A phenylalanine projecting from a helix, flanked by an aspartate and several aliphatic side chains, marked the site where a nanobody was modelled against cysteine desulfurase from Lactobacillaceae. All structures and binding outcomes described here were computational estimates, and none was measured.

Target: MMAFNEVVRLKGDDHQYQLSSELKLFTLSDLGFTKTRNGNFEFKRSLDPNSPYLKKSIKLKVMIKQDLKSFKLSVVDGSELKEVDIFSTDKYENERTQFDFLMDNFILRKVFIKS

Starting nanobody: EVQLVESGGGVVQPGGSLRLSCAASGFTLGDGVTYWYRQAAGIERELIARIITINYTTYVDSVKGRFTISRDNSENTMYLQMNSLRAEDTGLYYCAKLDDASGAFGALIWGQGTLVTVSS

Modelled complex:
């Protein structure tokens, strides 16, 4: 289980992410984040365009701390226990495409900045 | 109704230039992530450029330094300026918009395409 951080770099990714200073709570709701029992904001989405089943697909998971200052970001397998490197090989080209679409939208909506 | 209409394609010699336009209706281009793709005969469509915000544009390596994506929010139109054209740039060019509905899984809204032929 990854800790909350101010800056996150995914396994195999040459880029890193930070929360935007312009992030607003209503934006998270609009994007499909849900509030956890701890008051944090959680988002989970399958990265497999050919698999509608979350349990068996590689997934993007995002958890944003209640104060909007730190977050967790991970790409995991169907068990959600194992981090998957979708960046270093050609095996995951479709998953990278879906990941990029989601992150493009998060950047547009001022959830993240990418560097 | 959301529509994207490309124009500006044509026949040009190697080393020449073209400017493609993508006119949007039914939504505001500045409110979405938009892309240029191209498709050569017998090949999958490939992303070539994207614009997330005015200050955040990216390009695939094969077009960097030759192509420039831009948009004019007052005209609700996106552009692709293509310079130093090569034969391998021949193809059908599409603009696309990321469907930003949270229930849409990786969907793009596509234009119909405009043909670019680079021929000596």
């Amino acid at each position: 289980m990854m800790a909350f951080n101010e800056v996150v770099r995914l396994k195999g990714d040459d880029h890193q992410y930070q929360l935007s200073s312009e992030l607003k709570l209503f934006t998270l709701s609009d994007l499909g984040f849900t509030k956890t029992r701890n008051g944090n904001f959680e988002f989970k989405r399958s990265l497999d365009p050919n698999s509608p089943y979350l349990k068996k697909s590689i997934k993007l998971k995002v958890m944003i701390k209640q104060d909007l200052k730190s977050f967790k970001l991970s790409v995991v397998d169907g068990s959600e226990l194992k981090e998957v490197d979708i960046f270093s090989t050609d095996k995951y080209e479709n998953e990278r495409t879906q990941f990029d679409f989601l992150m493009d939208n998060f950047i547009l909506r001022k959830v993240f900045i990418k560097s | 109704e959301v529509q994207l209409v490309e124009s500006g394609g044509g026949v040009v010699q190697p080393g020449g230039s073209l400017r493609l336009s993508c006119a949007a209706s039914g939504f505001t281009l500045g409110d979405g992530v938009t892309y240029w793709y191209r498709q050569a005969a017998g090949i999958e469509r490939e992303l070539i450029a994207r614009i997330i915000t005015i200050n955040y544009t990216t390009y695939v390596d094969s077009v960097k330094g030759r192509f420039t994506i831009s948009r004019d929010n007052s005209e609700n139109t996106m552009y692709l300026q293509m310079n130093s054209l090569r034969a391998e740039d021949t193809g059908l060019y599409y603009c696309a918009k990321l469907d930003d509905a949270s229930g849409a899984f990786g969907a793009l809204i596509w234009g119909q395409g405009t043909l670019v032929t680079v021929s000596s």

Numbering runs sequentially along each chain, without an antibody scheme. Initially, binder Tyr35, Leu98 and Leu108 surrounded that phenylalanine, target Phe101, while binder Tyr35 and Arg50 made polar bonds to target Asp104. Each variant was compared with the reference, the best design up to that point.

## Variant 1

Editing binder Gly32 to Met, Gly103 to Gln and Leu108 to Thr was predicted to weaken binding greatly. No reliable pose emerged. Both glycines had only grazed the target, whereas the leucine had rested against target Phe101. Lost hydrophobic cover or reduced loop flexibility could have been responsible.

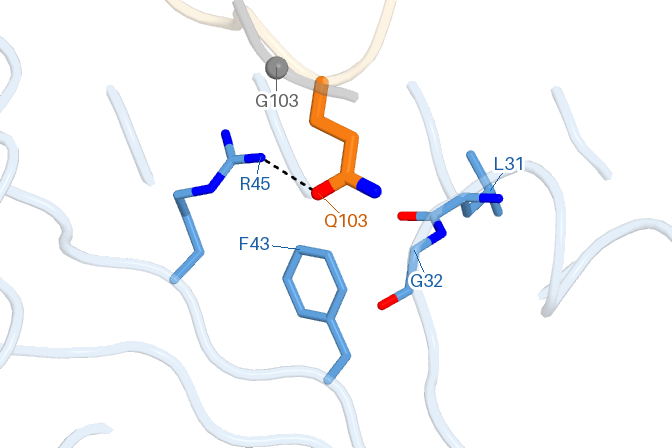
Binder Gly103 to Gln, with the old residue gray, the new one orange, and target Leu31, Gly32, Phe43 and Arg45 blue. Dashes in these pictures mark polar contacts in a single prediction; the discussion ignores those that don't recur across predictions.

## Variant 2

With Val33 to Trp and Ser102 to Thr, the binder heavily underperformed in silico and could not be placed with confidence. Ser102 had made no lasting contact, but Val33 had fitted against target Asp104 and Leu108, where an indole may have been too bulky.

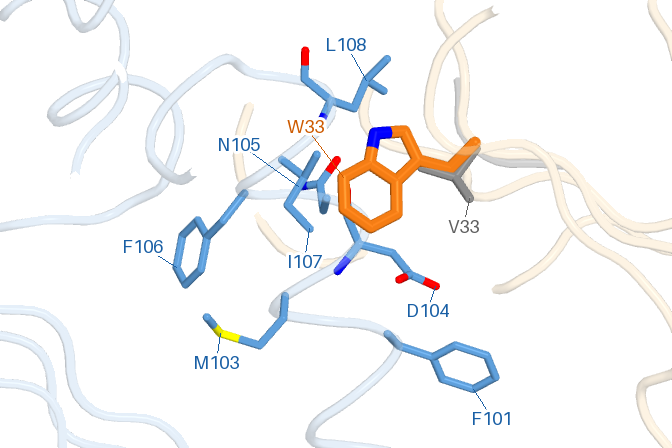
Binder Val33 to Trp, laid onto the earlier pose beside target Phe101, Asp104, Asn105 and Leu108.

## Variant 3

Changing binder Ala104 to Glu and Gly106 to Leu was predicted to strengthen binding greatly, and this variant became the reference. Leu106 kept the backbone hydrogen bond to target Gln98 and added packing against target Phe101 and Leu102. Glu104 merely brushed target Arg45, Ser46 and Leu54.

Covering a nonpolar patch that glycine could not reach seemed the likelier benefit, although the edits were not separated. The gain came despite binder Glu44 approaching the like-charged target Glu93.

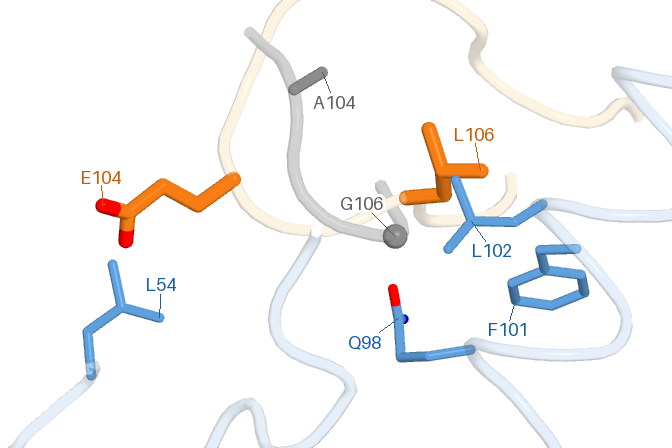
Binder Gly106 to Leu and Ala104 to Glu, with target Leu54, Gln98, Phe101 and Leu102.

## Variant 4

A binder carrying Asp31 to Val and Phe105 to Leu was predicted to bind worse. Position 31 stayed peripheral. The phenyl ring had spanned target Ser46, Asp48, Pro49 and Gln98, while leucine reached only the latter pair, suggesting that this surface suited a broad, flat side chain.

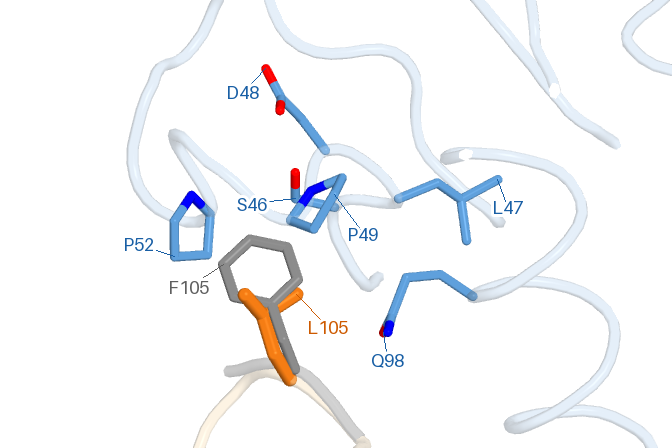
Binder Phe105 to Leu, with target Ser46, Asp48, Pro49 and Gln98.

## Variant 5

Together, binder Ile52 to Phe, Leu98 to Ile and Leu108 to Asn were predicted to weaken binding severely, leaving no dependable pose. Ile52 had lain against target Asp104, Ile107 and Leu108, and both binder leucines against target Phe101. Altered shape or added polarity probably spoiled this fit along the helix.

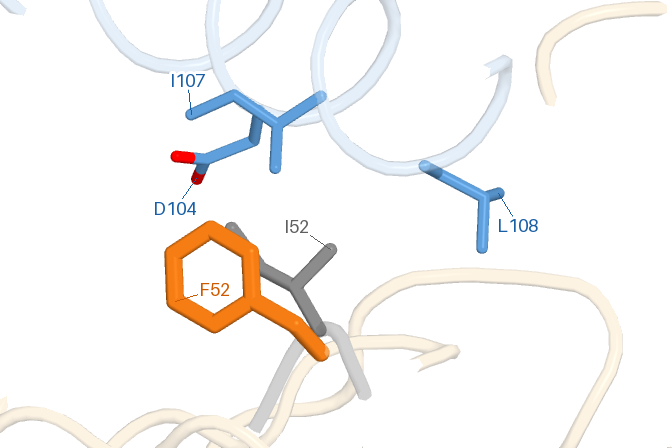
Binder Ile52 to Phe, superimposed on the earlier pose with target Asp104, Ile107 and Leu108.

## Variant 6

The binder with Asn55 to Glu and Asp100 to Thr outperformed the reference in silico and replaced it. Position 55 had no steady partner in either form. Thr100 settled against target Asn105, which the aspartate had scarcely reached, so a small neutral side chain plausibly suited that amide better.

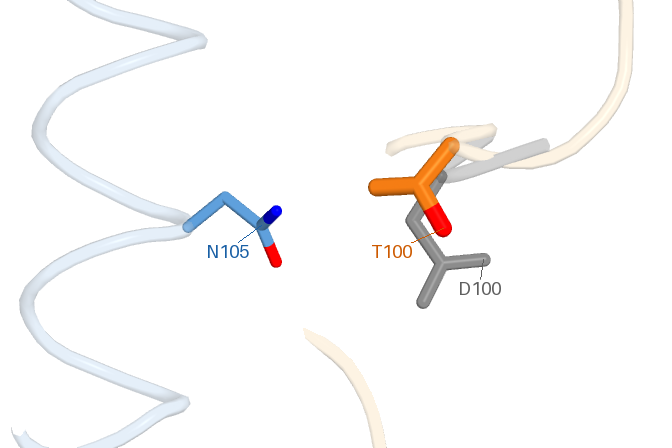
Binder Asp100 to Thr beside target Asn105.

## Variant 7

After Gly32 to Leu, Arg50 to Asn and Glu104 to Asp, the nanobody was predicted to bind far worse. Its pose was uncertain, but neutral asparagine could not have preserved the salt bridge to target Asp104. Binder Glu104's backbone hydrogen bond to target Arg45 may also have suffered.

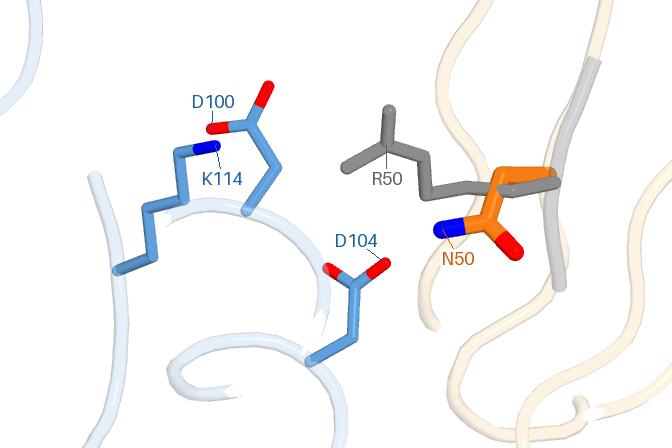
Binder Arg50 to Asn, laid onto the earlier pose near target Asp100, Asp104 and Lys114.

## Variant 8

Binder edits Asp31 to Glu, Gly32 to Thr and Thr57 to Ile left predicted binding about the same and were not kept. Positions 31 and 32 still skimmed target Leu108, and position 57 remained unengaged. Packing against target Asn105 passed from binder Thr100 to Leu98, perhaps an even exchange.

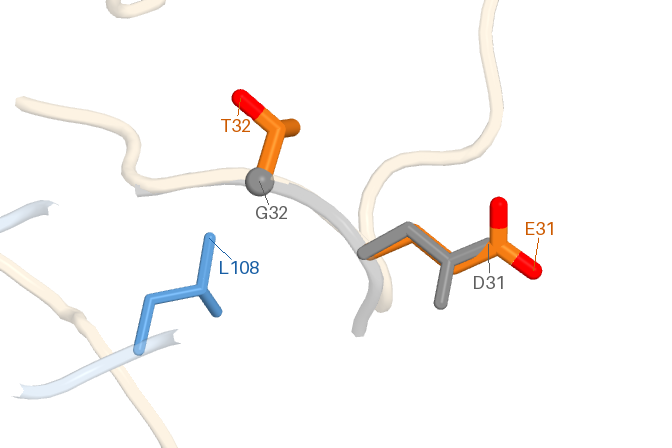
Binder Asp31 to Glu and Gly32 to Thr near target Leu108.

## Variant 9

With Gly103 to Pro and Ala107 to Ser, the binder roughly matched the reference in silico, without replacing it. Pro103 gained a backbone hydrogen bond to target Arg45, and binder Glu104 engaged target Tyr53. Possibly offsetting this, binder Phe105 lost target Ser46. Binder Leu98 again took over target Asn105 from Thr100.

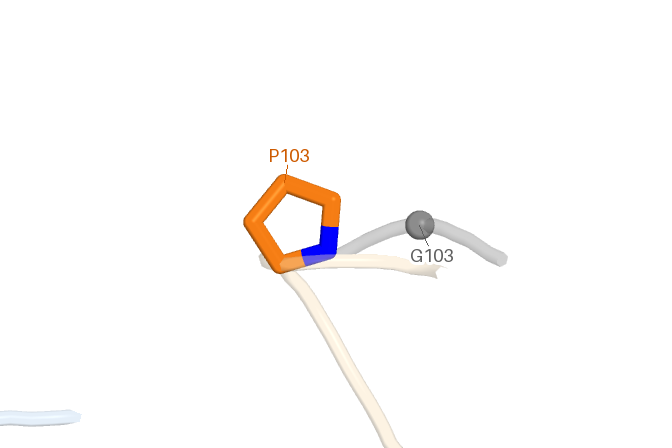
Binder Gly103 to Pro, with the old binder laid onto the new pose.

## Variant 10

Changing binder Leu98 to Ser and Glu104 to Tyr was predicted to weaken binding sharply, and no convincing complex formed. Small, polar serine was probably a poor substitute for leucine against target Phe101, though the tyrosine could also have disturbed the loop near target Arg45.

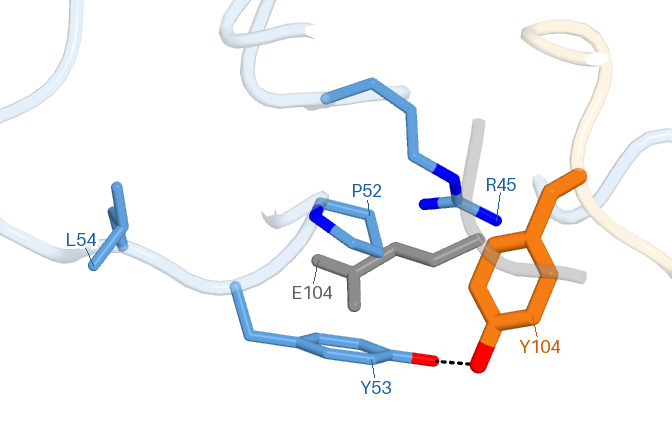
Binder Glu104 to Tyr, with target Arg45, Pro52, Tyr53 and Leu54.

## Variant 11

Predicted binding was essentially unchanged by binder Gly32 to Thr and Ser102 to Asn, so the reference stood. Thr32 only grazed target Leu108 and Asn102 found no stable partner, consistent with tolerance of modest edits at the rim. Contact with target Asn105 again moved from binder Thr100 to Leu98.

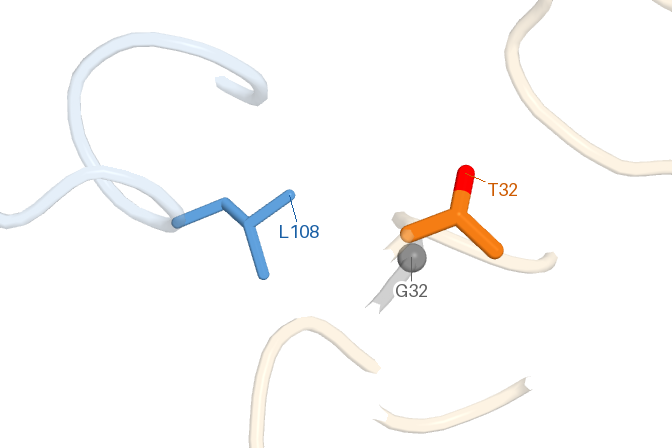
Binder Gly32 to Thr beside target Leu108.

## Variant 12

The binder bearing Asp31 to Ser and Tyr56 to Arg underperformed in silico. Position 31 remained marginal. Arg56 hydrogen-bonded to the backbone of target Lys114 but gave up the tyrosine's packing against target Ile107, and the polar bond apparently did not repay that loss.

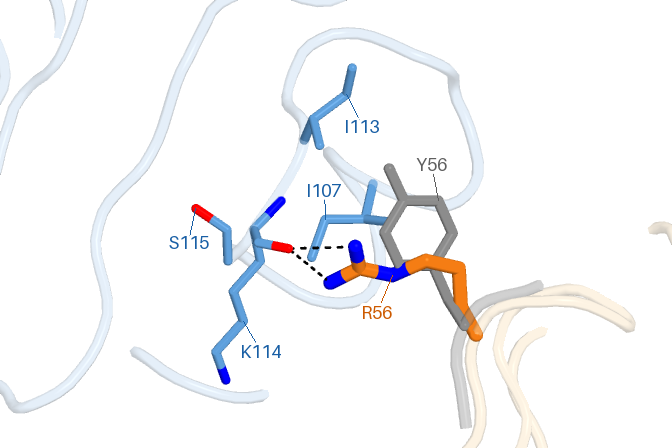
Binder Tyr56 to Arg, with target Ile107, Ile113, Lys114 and Ser115.

## Variant 13

Binder Gly30 to Arg, Arg50 to Lys and Ala107 to Ser were predicted to strengthen binding, and all were carried forward. Lys50 retained the salt bridge to target Asp104 without arginine's close approach to the positive target Lys114. Positions 30 and 107 made only glancing contacts before and after, so relief of repulsion was a plausible, though unisolated, cause.

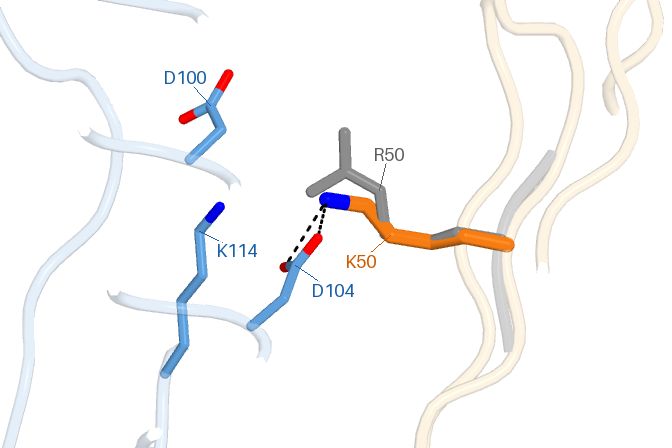
Binder Arg50 to Lys among target Asp100, Asp104 and Lys114.

## Variant 14

A nanobody combining Val33 to Met, Tyr56 to Glu and Phe105 to Trp was predicted to bind much worse. Glu56 lost the ring's contacts with target Ile107 and Lys114, Trp105 traded target Ser46 for Leu47, and binder Leu106 lost its hydrogen bond to target Gln98. These losses seemingly outweighed Met33's added reach to target Asn105.

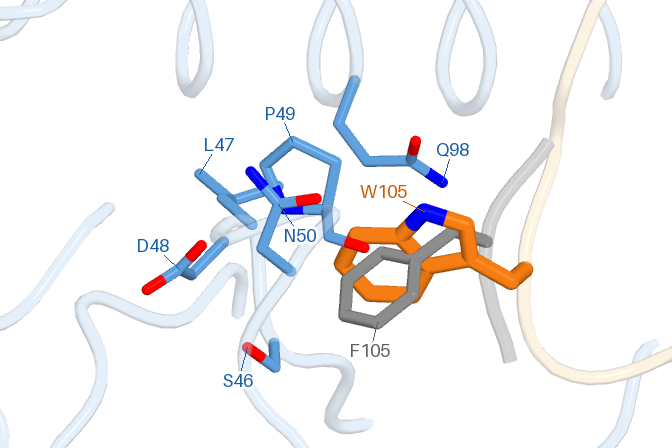
Binder Phe105 to Trp, with target Ser46 through Asn50 and Gln98.

## Variant 15

With Asp31 to Trp, Lys50 to Asn and Leu108 to Val, the binder underperformed in silico by a wide margin. None of the new residues held a steady contact, so the salt bridge to target Asp104 and some packing against target Phe101 disappeared. The pose shifted and other contacts loosened, suggesting that those interactions had helped orient the nanobody.

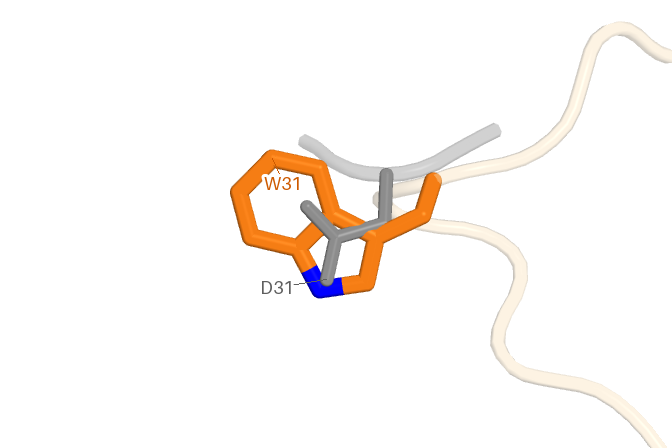
Binder Asp31 to Trp, with no target residue near enough to draw.

## Variant 16

Editing binder Tyr35 to Arg, Tyr56 to Gln and Glu104 to Thr was predicted to weaken binding greatly. Yet Arg35 formed salt bridges with target Asp100 and Asp104, binder Lys50 also reached target Asp100, and Thr104 kept the backbone bond to target Arg45. Gln56 lost contact with target Lys114. The contacts did not readily explain so large a decline, though burying a charge beside target Phe101 may have been costly.

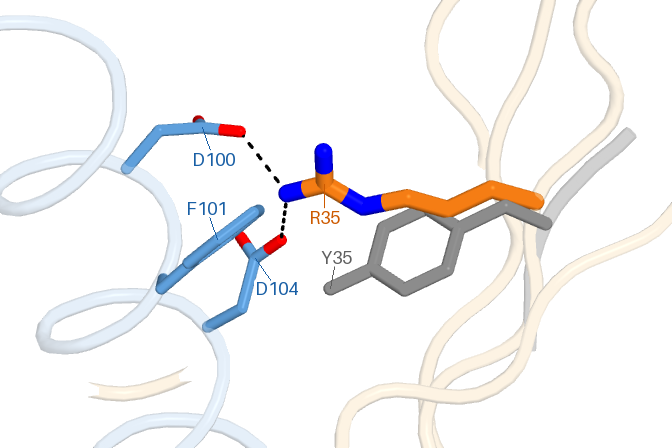
Binder Tyr35 to Arg, with target Asp100, Phe101 and Asp104.

## Variant 17

The binder with Leu98 to Trp and Gly103 to Ala was predicted to bind far worse. Trp98 still met target Phe101 and Asn105, Ala103 gained a backbone hydrogen bond to target Arg45, and binder Phe105 reached target Pro52. These contacts left the result unexplained, with crowding by the indole one possibility.

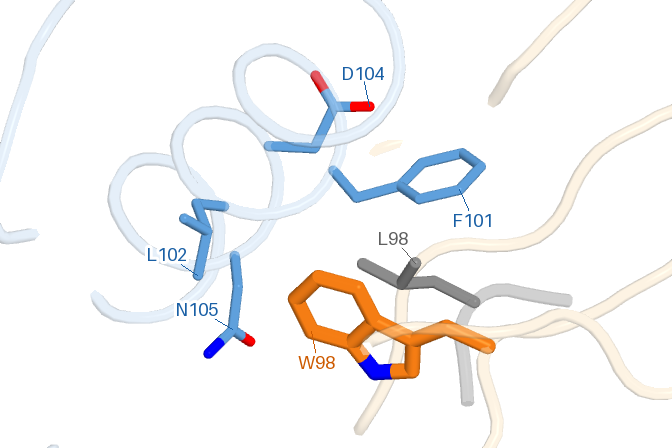
Binder Leu98 to Trp, with target Phe101, Leu102, Asp104 and Asn105.

## The resulting design

Variant 13 was the best overall and was predicted to bind far better than the start, with a confidently modelled interface. It carried Gly30 to Arg, Arg50 to Lys, Asn55 to Glu, Asp100 to Thr, Ala104 to Glu, Gly106 to Leu and Ala107 to Ser.

Final nanobody: EVQLVESGGGVVQPGGSLRLSCAASGFTLRDGVTYWYRQAAGIERELIAKIITIEYTTYVDSVKGRFTISRDNSENTMYLQMNSLRAEDTGLYYCAKLDTASGEFLSLIWGQGTLVTVSS

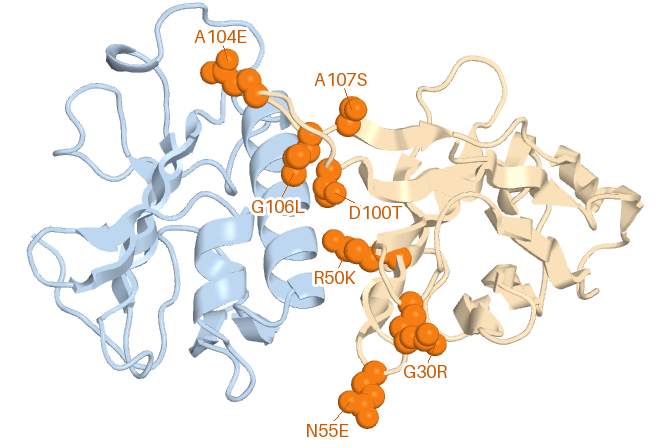
The final complex, with the target pale blue, the binder pale orange and side chains that differ from the start as orange spheres.

The predictions favored a close hydrophobic fit around target Phe101, supplied by binder Tyr35 and leucines at CDR3 positions 98, 106 and 108. Target Asp104 was best served by a hydrogen bond from binder Tyr35 and a salt bridge from Lys50, which stayed clear of target Lys114. Along the helix, the favored binder had aliphatic Val33 and Ile52, neutral Thr100 against target Asn105 and aromatic Tyr56 against target Ile107. Its Phe105 covered the target loop around Pro49.

The predictions disfavored binders with bulkier residues at 33, 52 or 98, smaller or polar ones at 108, no positive charge at 50, or replacements for the rings at 35, 56 and 105. Because edits came in groups, each of these preferences remained an inference. Extra hydrogen bonds and salt bridges did not by themselves ensure better predicted binding, and the favored variants built on packing that they left intact.